A binder for this site on a bacterial DUF4390 domain-containing protein faces a mixed chemical problem. Exposed strands present hydrophobic and charged side chains side by side, while the neighbouring loops are rich in asparagine and proline, so nonpolar surface must be covered without stranding polar groups. The binder is a nanobody, numbered sequentially along its chain. All structures and binding effects described here are computed, not measured.

Target sequence: MKYFTKNSASYHYGWISSAFLLLFLLSFNFVSSGQGSIHIDLFKVQPVVTKVNTYKVQVNLSYQLSDYLSKSLLNGIILKSQLQFYYEQPNNWFWNKQKRLATLKFQLKYHALSRHYLLSRNDTNEHWNFGNISAALRKMGEIRNYELPPLPAKEEGNNRYISAVSQLEPSSLSLPLRLQSFLSDKYRLVSQEVRWPLP

Starting nanobody: QVQLVESGGGLVQPGGSLRLSCAASGSTSTPYEMGWYRQAPGEQRESVASMISNGKANYADSVKGRFTISRDNAKNTVALQMNSLKPEDTAVYYCHALIKIGRVYAQYWGQGTQVTVSS

Here is the predicted structure of the unmutated complex.
């Protein structure tokens, strides 16, 4: 009765099931390991009535910190936010299809002695203190009447847009961790890109 | 969940024609804009043609007179008729849609379809 030594097929199936279960567990752990997000909930562009080719923006963002970013913040690591604005003329022949207009920067820090969150805005040097993280993130995500630099003159027949994207990352990453941030969104958060069509 | 489904790419000789087609499934509203971008190896993605929901079309100068964009708003579809194809038209062509969702205009992209113009 040696044809049961061909039960290597059952061992083979068991080995495949174990490998599949391990891969599934690894995938589930990565997916469920406290991923964060940035979502742009509102993006509105309006002309500045007193200035030529000049626009102001209103942006609402929702931040959800990853476990890594939350722990980094509580350990005193500064989180840096960048909200980037672009002028886009996608049907312009090879010249300036996308031009960066501005980058709005915030820094978020936790002070363990006072148990407060300090939010600072780089362009205005404004500072805010909050007793809880939700209030700090809400303030960081509320942008009103932010004036952009003047746009180039409109060329006839060209579609044009103002677009926005936001990212959030810790201020200090080791070199291996910086490489990992390109591969995983738990270390660096990036929002969807939104686009406002201009007349 | 909006998905863009593209078709119609392939290999063609110079002077030939191709028709690309794309449908936006899962959208409950008419997209504000639908169109096509292309990307050649080592180049930035560039707009080829687009059409807003009122029927106004825009074309890159390099394709004007050779390519024609059309839209069916009822079916949320866009097509690109490409005539008089040249080797420099060789690229991956991406369907693109701009759809108002709540208080933002969201961008959606297809997976891309290869167009190769070669003798």
């Amino acid at each position: 009765m040696k044809y049961f030594t061909k039960n290597s097929a059952s061992y083979h199936y068991g080995w495949i099931s174990s490998a599949f279960l391990l891969l599934f567990l690894l995938s589930f752990n990565f997916v469920s390991s406290g991923q964060g997000s940035i979502h742009i909930d509102l993006f509105k562009v309006q002309p500045v009535v007193t200035k030529v080719n000049t626009y102001k923006v209103q942006v609402n963002l929702s931040y959800q910190l990853s476990d890594y970013l939350s722990k980094s913040l509580l350990n005193g690591i500064i989180l840096k936010s960048q909200l980037q604005f672009y002028y886009e003329q996608p049907n312009n022949w090879f010249w300036n299809k996308q031009k960066r207009l501005a980058t709005l920067k915030f820094q978020l820090k936790y002070h363990a002695l006072s148990r407060h969150y300090l939010l600072s805005r780089n362009d205005t040097n404004e500072h805010w203190n909050f007793g809880n993280i939700s209030a700090a993130l809400r303030k960081m995500g509320e942008i009103r009447n932010y004036e952009l630099p003047p746009l180039p003159a409109k060329e006839e027949g060209n579609n044009r847009y103002i677009s926005a994207v936001s990212q959030l990352e810790p201020s200090s990453l080791s070199l291996p961790l910086r490489l990992q941030s390109f591969l995983s969104d738990k270390y660096r958060l990036v929002s969807q890109e939104v686009r406002w069509p201009l007349p | 969940q909006v998905q863009l489904v593209e078709s119609g790419g392939g290999l063609v000789q110079p002077g030939g024609s191709l028709r690309l087609s794309c449908a936006a499934s899962g959208s409950t509203s008419t997209p504000y804009e639908m169109g096509w971008y292309r990307q050649a190896p080592g180049e930035q993605r560039e707009s080829v043609a687009s059409m807003i929901s009122n029927g106004k079309a825009n074309y890159a100068d390099s394709v004007k007179g050779r390519f024609t964009i059309s839209r069916d708003n009822a079916k949320n579809t866009v097509a690109l008729q490409m005539n008089s194809l040249k080797p420099e038209d060789t690229a991956v062509y991406y369907c693109h849609a701009l759809i108002k969702i709540g208080r933002v205009y969201a961008q959606y992209w297809g997976q891309g379809t290869q167009v190769t113009v070669s003798s």

Each mutant is compared with the reference, the best design up to that point. Substitutions always refer to the binder.

With Ser50→Gly in CDR2 and Leu98→Phe in CDR3, the first mutant is predicted to bind far more weakly than the starting design. Ser50 hydrogen-bonds to target Asn159, and Leu98 lies against target Arg195. Glycine cannot make that side-chain bond, but the mutant has no reliable pose and the two effects cannot be separated.

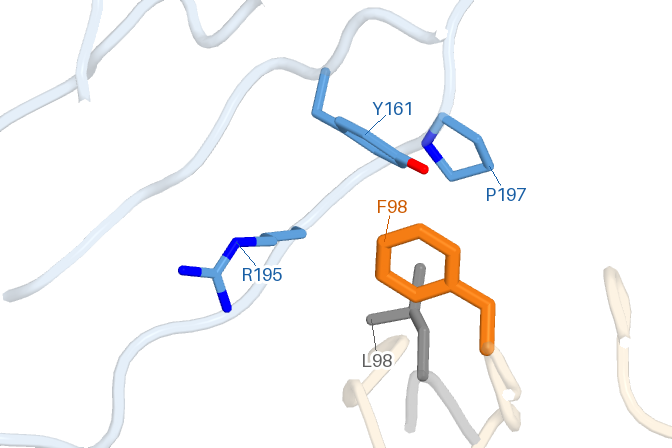
Leu98→Phe beside target Tyr161, Arg195 and Pro197, with the old side chain gray, the new one orange and target residues blue. Dashes in these pictures mark polar contacts in a single prediction; the text follows the consensus of the predictions, so the two can differ.

For Tyr59→Glu in CDR2 with Leu98→Pro and Tyr105→Asn in CDR3, predicted binding moves sharply downward, and the placement is uncertain. Tyr59 only grazes target Asn91, whereas Tyr105 covers target Trp196 and Pro197 and pairs its backbone with that of Arg195. Removing this ring and constraining the backbone at 98 could each unsettle CDR3.

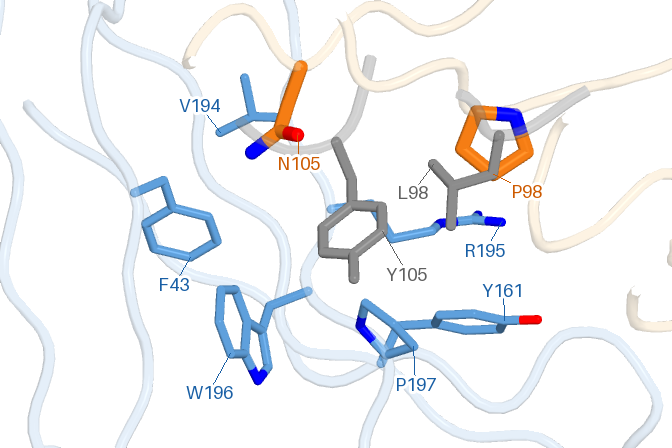
Tyr105→Asn and Leu98→Pro overlaid on the reference pose, near target Arg195, Trp196 and Pro197.

Given Tyr32→Phe in CDR1 and Arg103→Phe and Tyr105→Trp in CDR3, the binder is expected to hold the target much more loosely. In the reference, Tyr32 rests on target Pro197, and Arg103 touches target Leu42 and makes a backbone bond to Phe43. Tryptophan may crowd the space at 105, although no dependable pose shows this.

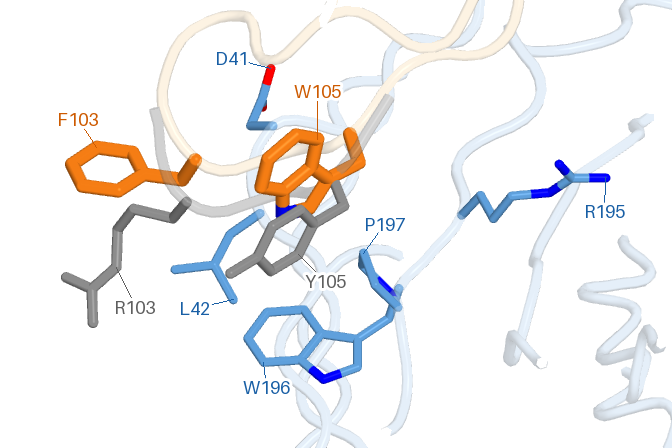
Tyr105→Trp and Arg103→Phe with target Leu42, Trp196 and Pro197.

In the modelled complex, the CDR3 combination His96→Asn, Leu98→Tyr and Tyr105→His strongly reduces affinity. His96 has only marginal contact with target Arg195, so the more polar rings at 98 and 105 are likelier causes. The binding geometry is again unresolved.

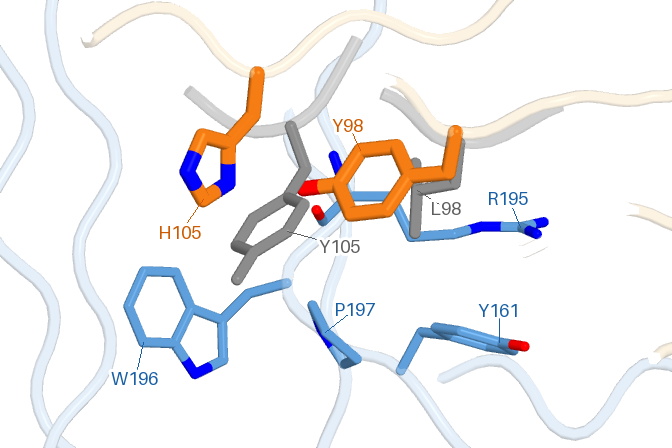
Tyr105→His and Leu98→Tyr overlaid on the reference pose, near target Tyr161, Arg195, Trp196 and Pro197.

Carrying Ile52→Arg in CDR2 and Arg103→Asp in CDR3, the binder is predicted to outbind the reference. Asp103 keeps the contacts with target Leu42 and Phe43 and adds a salt bridge to Lys44, plausibly because its charge now complements the lysine. Arg52 brushes target Asn159, Tyr161, Pro197 and Leu198, where isoleucine had no persistent partner. Both substitutions enter the reference.

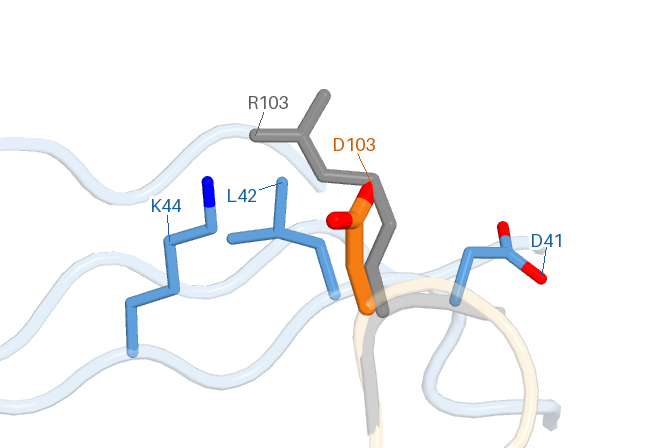
Arg103→Asp with target Asp41, Leu42 and Lys44.

For Asn58→Trp in CDR2 with Tyr105→Phe in CDR3, predicted binding moves upward. Asn58 hydrogen-bonded to target Asn91 and the Gly157 backbone; the broader indole spreads over Pro90, Asn91 and Asn159 and bonds to Asn158. Phe105 still covers target Trp196 and Pro197, though its backbone bond is gone.

Elsewhere, binder Arg52 gains a hydrogen bond to the target Leu198 backbone, while binder Glu33, Ser47 and Gln107 lose theirs to target Asn159, Asn91 and Arg195, respectively. Added packing may outweigh these losses, and the pair is carried forward.

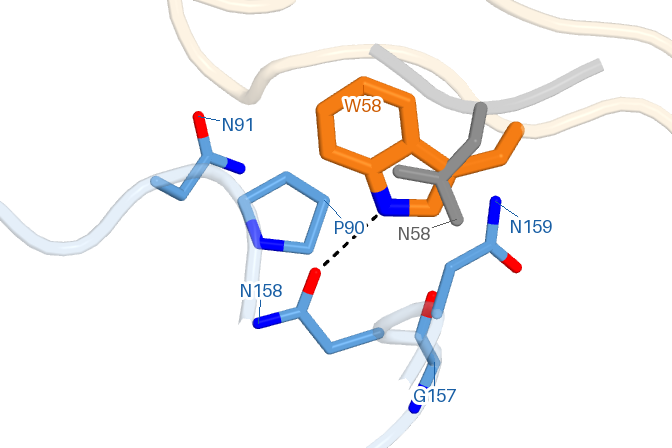
Asn58→Trp against target Pro90, Asn91, Asn158 and Asn159.

With Leu98→Phe, Val104→Arg and Gln107→Glu in CDR3, the binder is expected to bind more tightly. Leu98 now touches target Pro197, and the larger phenylalanine also reaches Tyr161 and Arg195. Glu107 adds a salt bridge to its packing on target Arg195. Arg104 gives up valine's contact with target Val194 but stays on Leu42 and bonds to the Asp41 backbone, while binder Asp103 loses its contacts with target Leu42 and Phe43. All three are retained, with no individual contribution isolated.

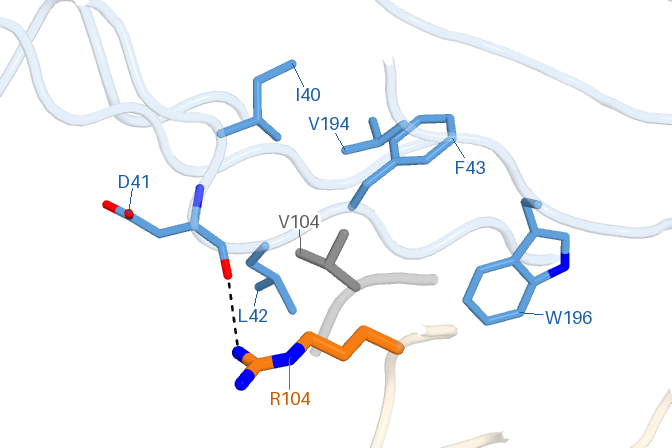
Val104→Arg with target Asp41, Leu42 and Val194.

In the modelled complex, Trp58→Gln with Phe98→Tyr greatly lowers affinity. Gln58 hydrogen-bonds to target Gly157, Asn158 and Asn159 but leaves Pro90 and Asn91, and Tyr98 no longer lies against target Arg195. The extra polar bonds apparently do not repay the lost packing.

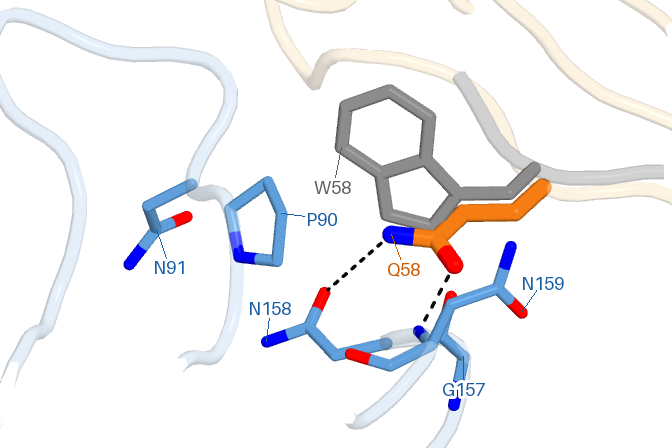
Trp58→Gln with target Pro90, Asn91, Gly157, Asn158 and Asn159.

When Arg52→Tyr and Phe105→Leu are included, the binder is predicted to fall far short of the reference. No credible pose emerges. Tyrosine may not reproduce arginine's bond to the target Leu198 backbone, and leucine offers no flat face to target Trp196 and Pro197.

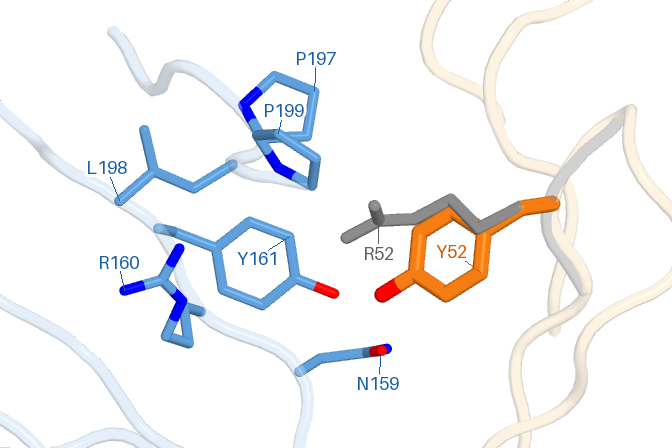
Arg52→Tyr overlaid on the reference pose, near target Asn159, Pro197 and Leu198.

For Arg52→Leu with Glu107→Tyr, the computed direction of binding is steeply downward. The placement is unreliable, but leucine's side chain cannot bond to target Leu198, and neutral tyrosine cannot form a salt bridge with target Arg195.

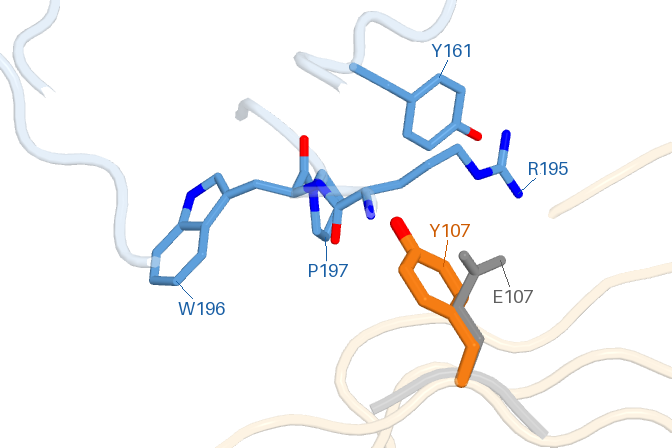
Glu107→Tyr overlaid on the reference pose, near target Tyr161 and Arg195.

With Tyr59→Trp, Arg104→Pro and Phe105→Tyr, the binder is expected to bind more loosely, though the decline is less severe. Neither residue at 59 steadily touches the target, and Tyr105 packs much as phenylalanine does. Pro104 retains target Leu42 but loses the bond to the Asp41 backbone, the most visible candidate for the decline.

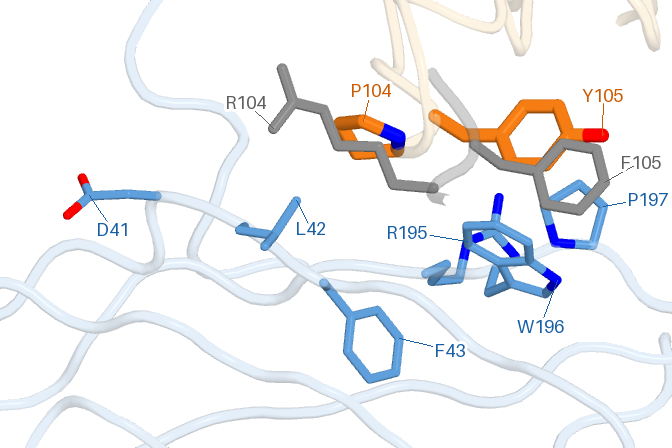
Arg104→Pro and Phe105→Tyr with target Asp41, Leu42, Trp196 and Pro197.

In the modelled complex, Tyr32→Thr, Ser50→Gly and Phe98→Trp together cut affinity sharply, leaving no trustworthy pose. The mutant removes the ring on target Pro197 and the hydroxyl bonded to target Asn159, and enlarges the ring beside Tyr161 and Arg195. Any of these could contribute.

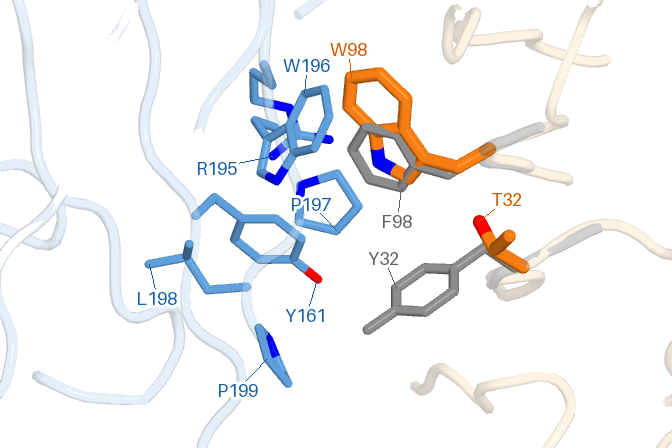
Phe98→Trp and Tyr32→Thr overlaid on the reference pose, near target Tyr161, Arg195 and Pro197.

Bearing Tyr32→Phe and Phe98→Tyr, the binder is predicted to underperform the reference by a wide margin. Both rings keep their partners, so their own contacts do not explain the result. The pose shifts, however: framework Tyr37 loses its hydrogen bond to target Arg195, and binder Arg104 leaves target Leu42.

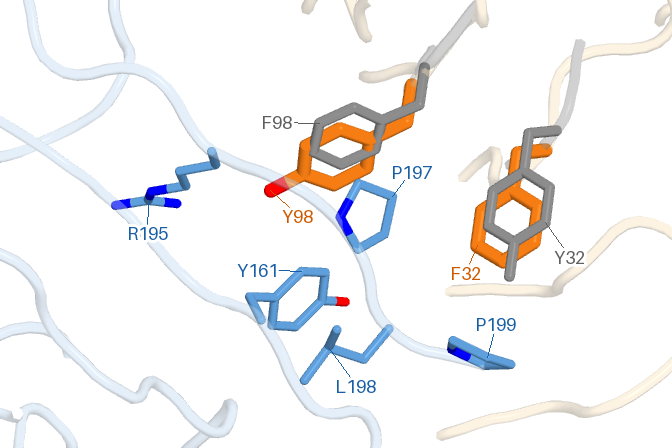
Phe98→Tyr and Tyr32→Phe with target Tyr161, Arg195 and Pro197.

For Glu33→Asp in CDR1 with Glu107→Asp, predicted binding drops steeply. The shorter acids keep the hydrogen bond to target Tyr161 and the salt bridge to Arg195, respectively, but no longer pack against these residues. The binder shifts, and its Tyr37, Ser50 and Trp58 lose contacts with target Arg195, Asn159 and Pro90. Binder Arg52 gains a bond to target Asn159 and Asp103 regains Leu42 and Phe43, evidently without compensating. Side-chain length thus seems to matter alongside charge.

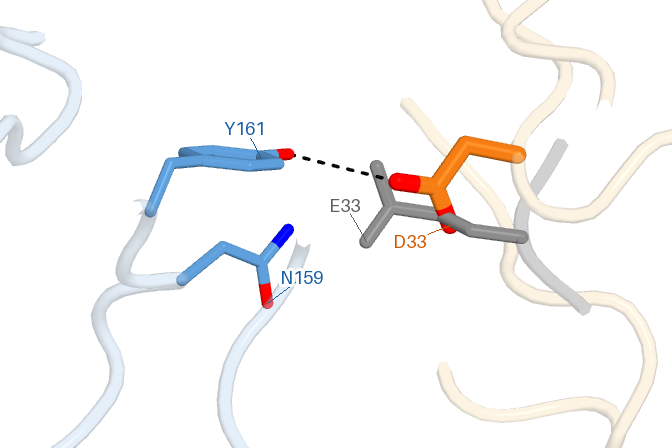
Glu33→Asp with target Asn159 and Tyr161.

With Arg52→Leu and Trp58→Asn, the binder is expected to bind much less tightly. Leu52 loses the bond to target Leu198 and finds no lasting partner. Asn58 touches target Gly157 and bonds to Asn159, but appears too small to cover the surface that tryptophan spans from Pro90 to Asn158.

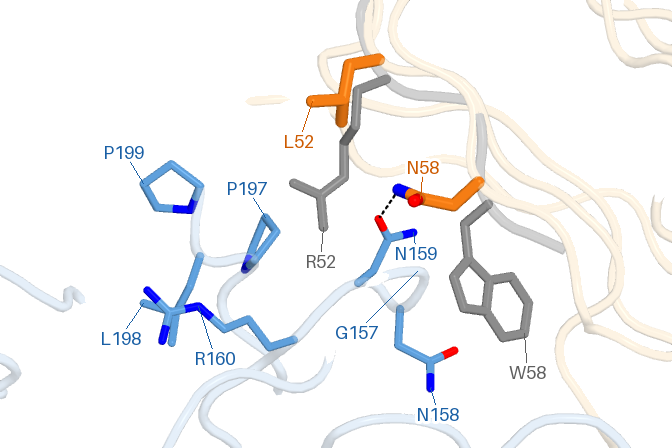
Trp58→Asn and Arg52→Leu with target Gly157, Asn158, Asn159 and Leu198.

In the modelled complex, Tyr32→Ile with Arg52→Ala causes a large loss of affinity. The pose is undetermined, but removing both the ring on target Pro197 and the donor to the Leu198 backbone probably loosens the hold on the target's C-terminal end.

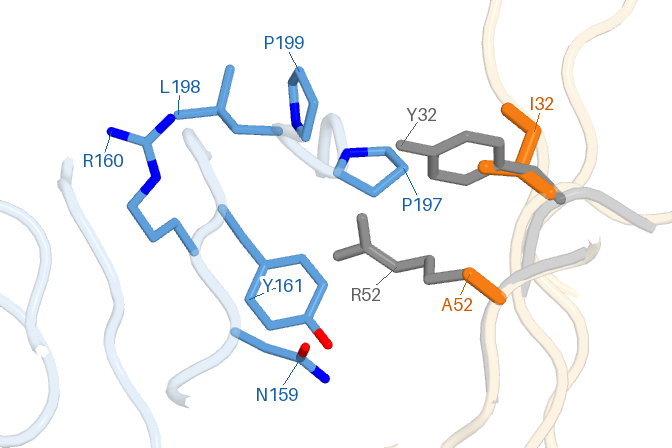
Arg52→Ala and Tyr32→Ile overlaid on the reference pose, near target Pro197, Leu198 and Pro199.

With Tyr32→Ile, Glu33→Ile and Asp103→Val included, the binder is predicted to perform far below the reference and has no settled pose. These aliphatic side chains cannot supply the ring on target Pro197, the hydrogen bond to Tyr161 or the salt bridge to Lys44.

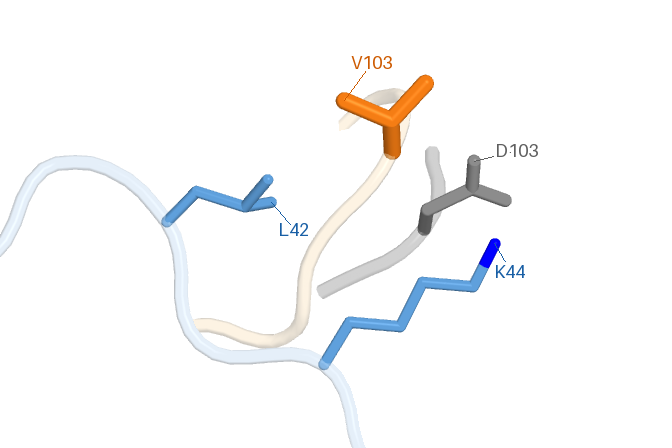
Asp103→Val overlaid on the reference pose, near target Leu42 and Lys44.

The best design overall is therefore the seventh mutant, which combines Ile52→Arg, Asn58→Trp, Leu98→Phe, Arg103→Asp, Val104→Arg, Tyr105→Phe and Gln107→Glu. Its interface is modelled with confidence, and its predicted binding is far stronger than that of the starting design.

Final nanobody: QVQLVESGGGLVQPGGSLRLSCAASGSTSTPYEMGWYRQAPGEQRESVASMRSNGKAWYADSVKGRFTISRDNAKNTVALQMNSLKPEDTAVYYCHAFIKIGDRFAEYWGQGTQVTVSS

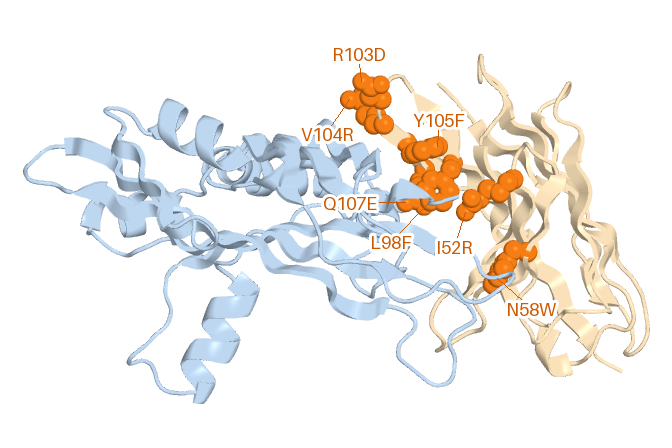
The final complex, with the target pale blue, the binder pale orange and side chains that differ from the start as orange spheres.

The predictions favor aromatic cover of the target's C-terminal segment by binder Tyr32, Phe98 and Phe105, which converge on target Pro197, and a broad Trp58 over the target's proline and asparagine loops. They also favor acids facing the target's positive charges: Asp103 at Lys44 and the longer Glu107 at Arg195. Binder Arg52 and Arg104 reach the target backbone at Leu198 and Asp41, while binder Glu33, Tyr37 and Ser50 hydrogen-bond to target Tyr161, Arg195 and Asn159. Binder Lys56 remains near the like-charged target Lys154, an untested pairing.

Because every mutant combines substitutions, these preferences are inferences. The predictions argue against shortening the glutamates, removing the donors at 50, 52 and 104, exchanging the aromatic rings for smaller side chains, or placing tyrosine at 98.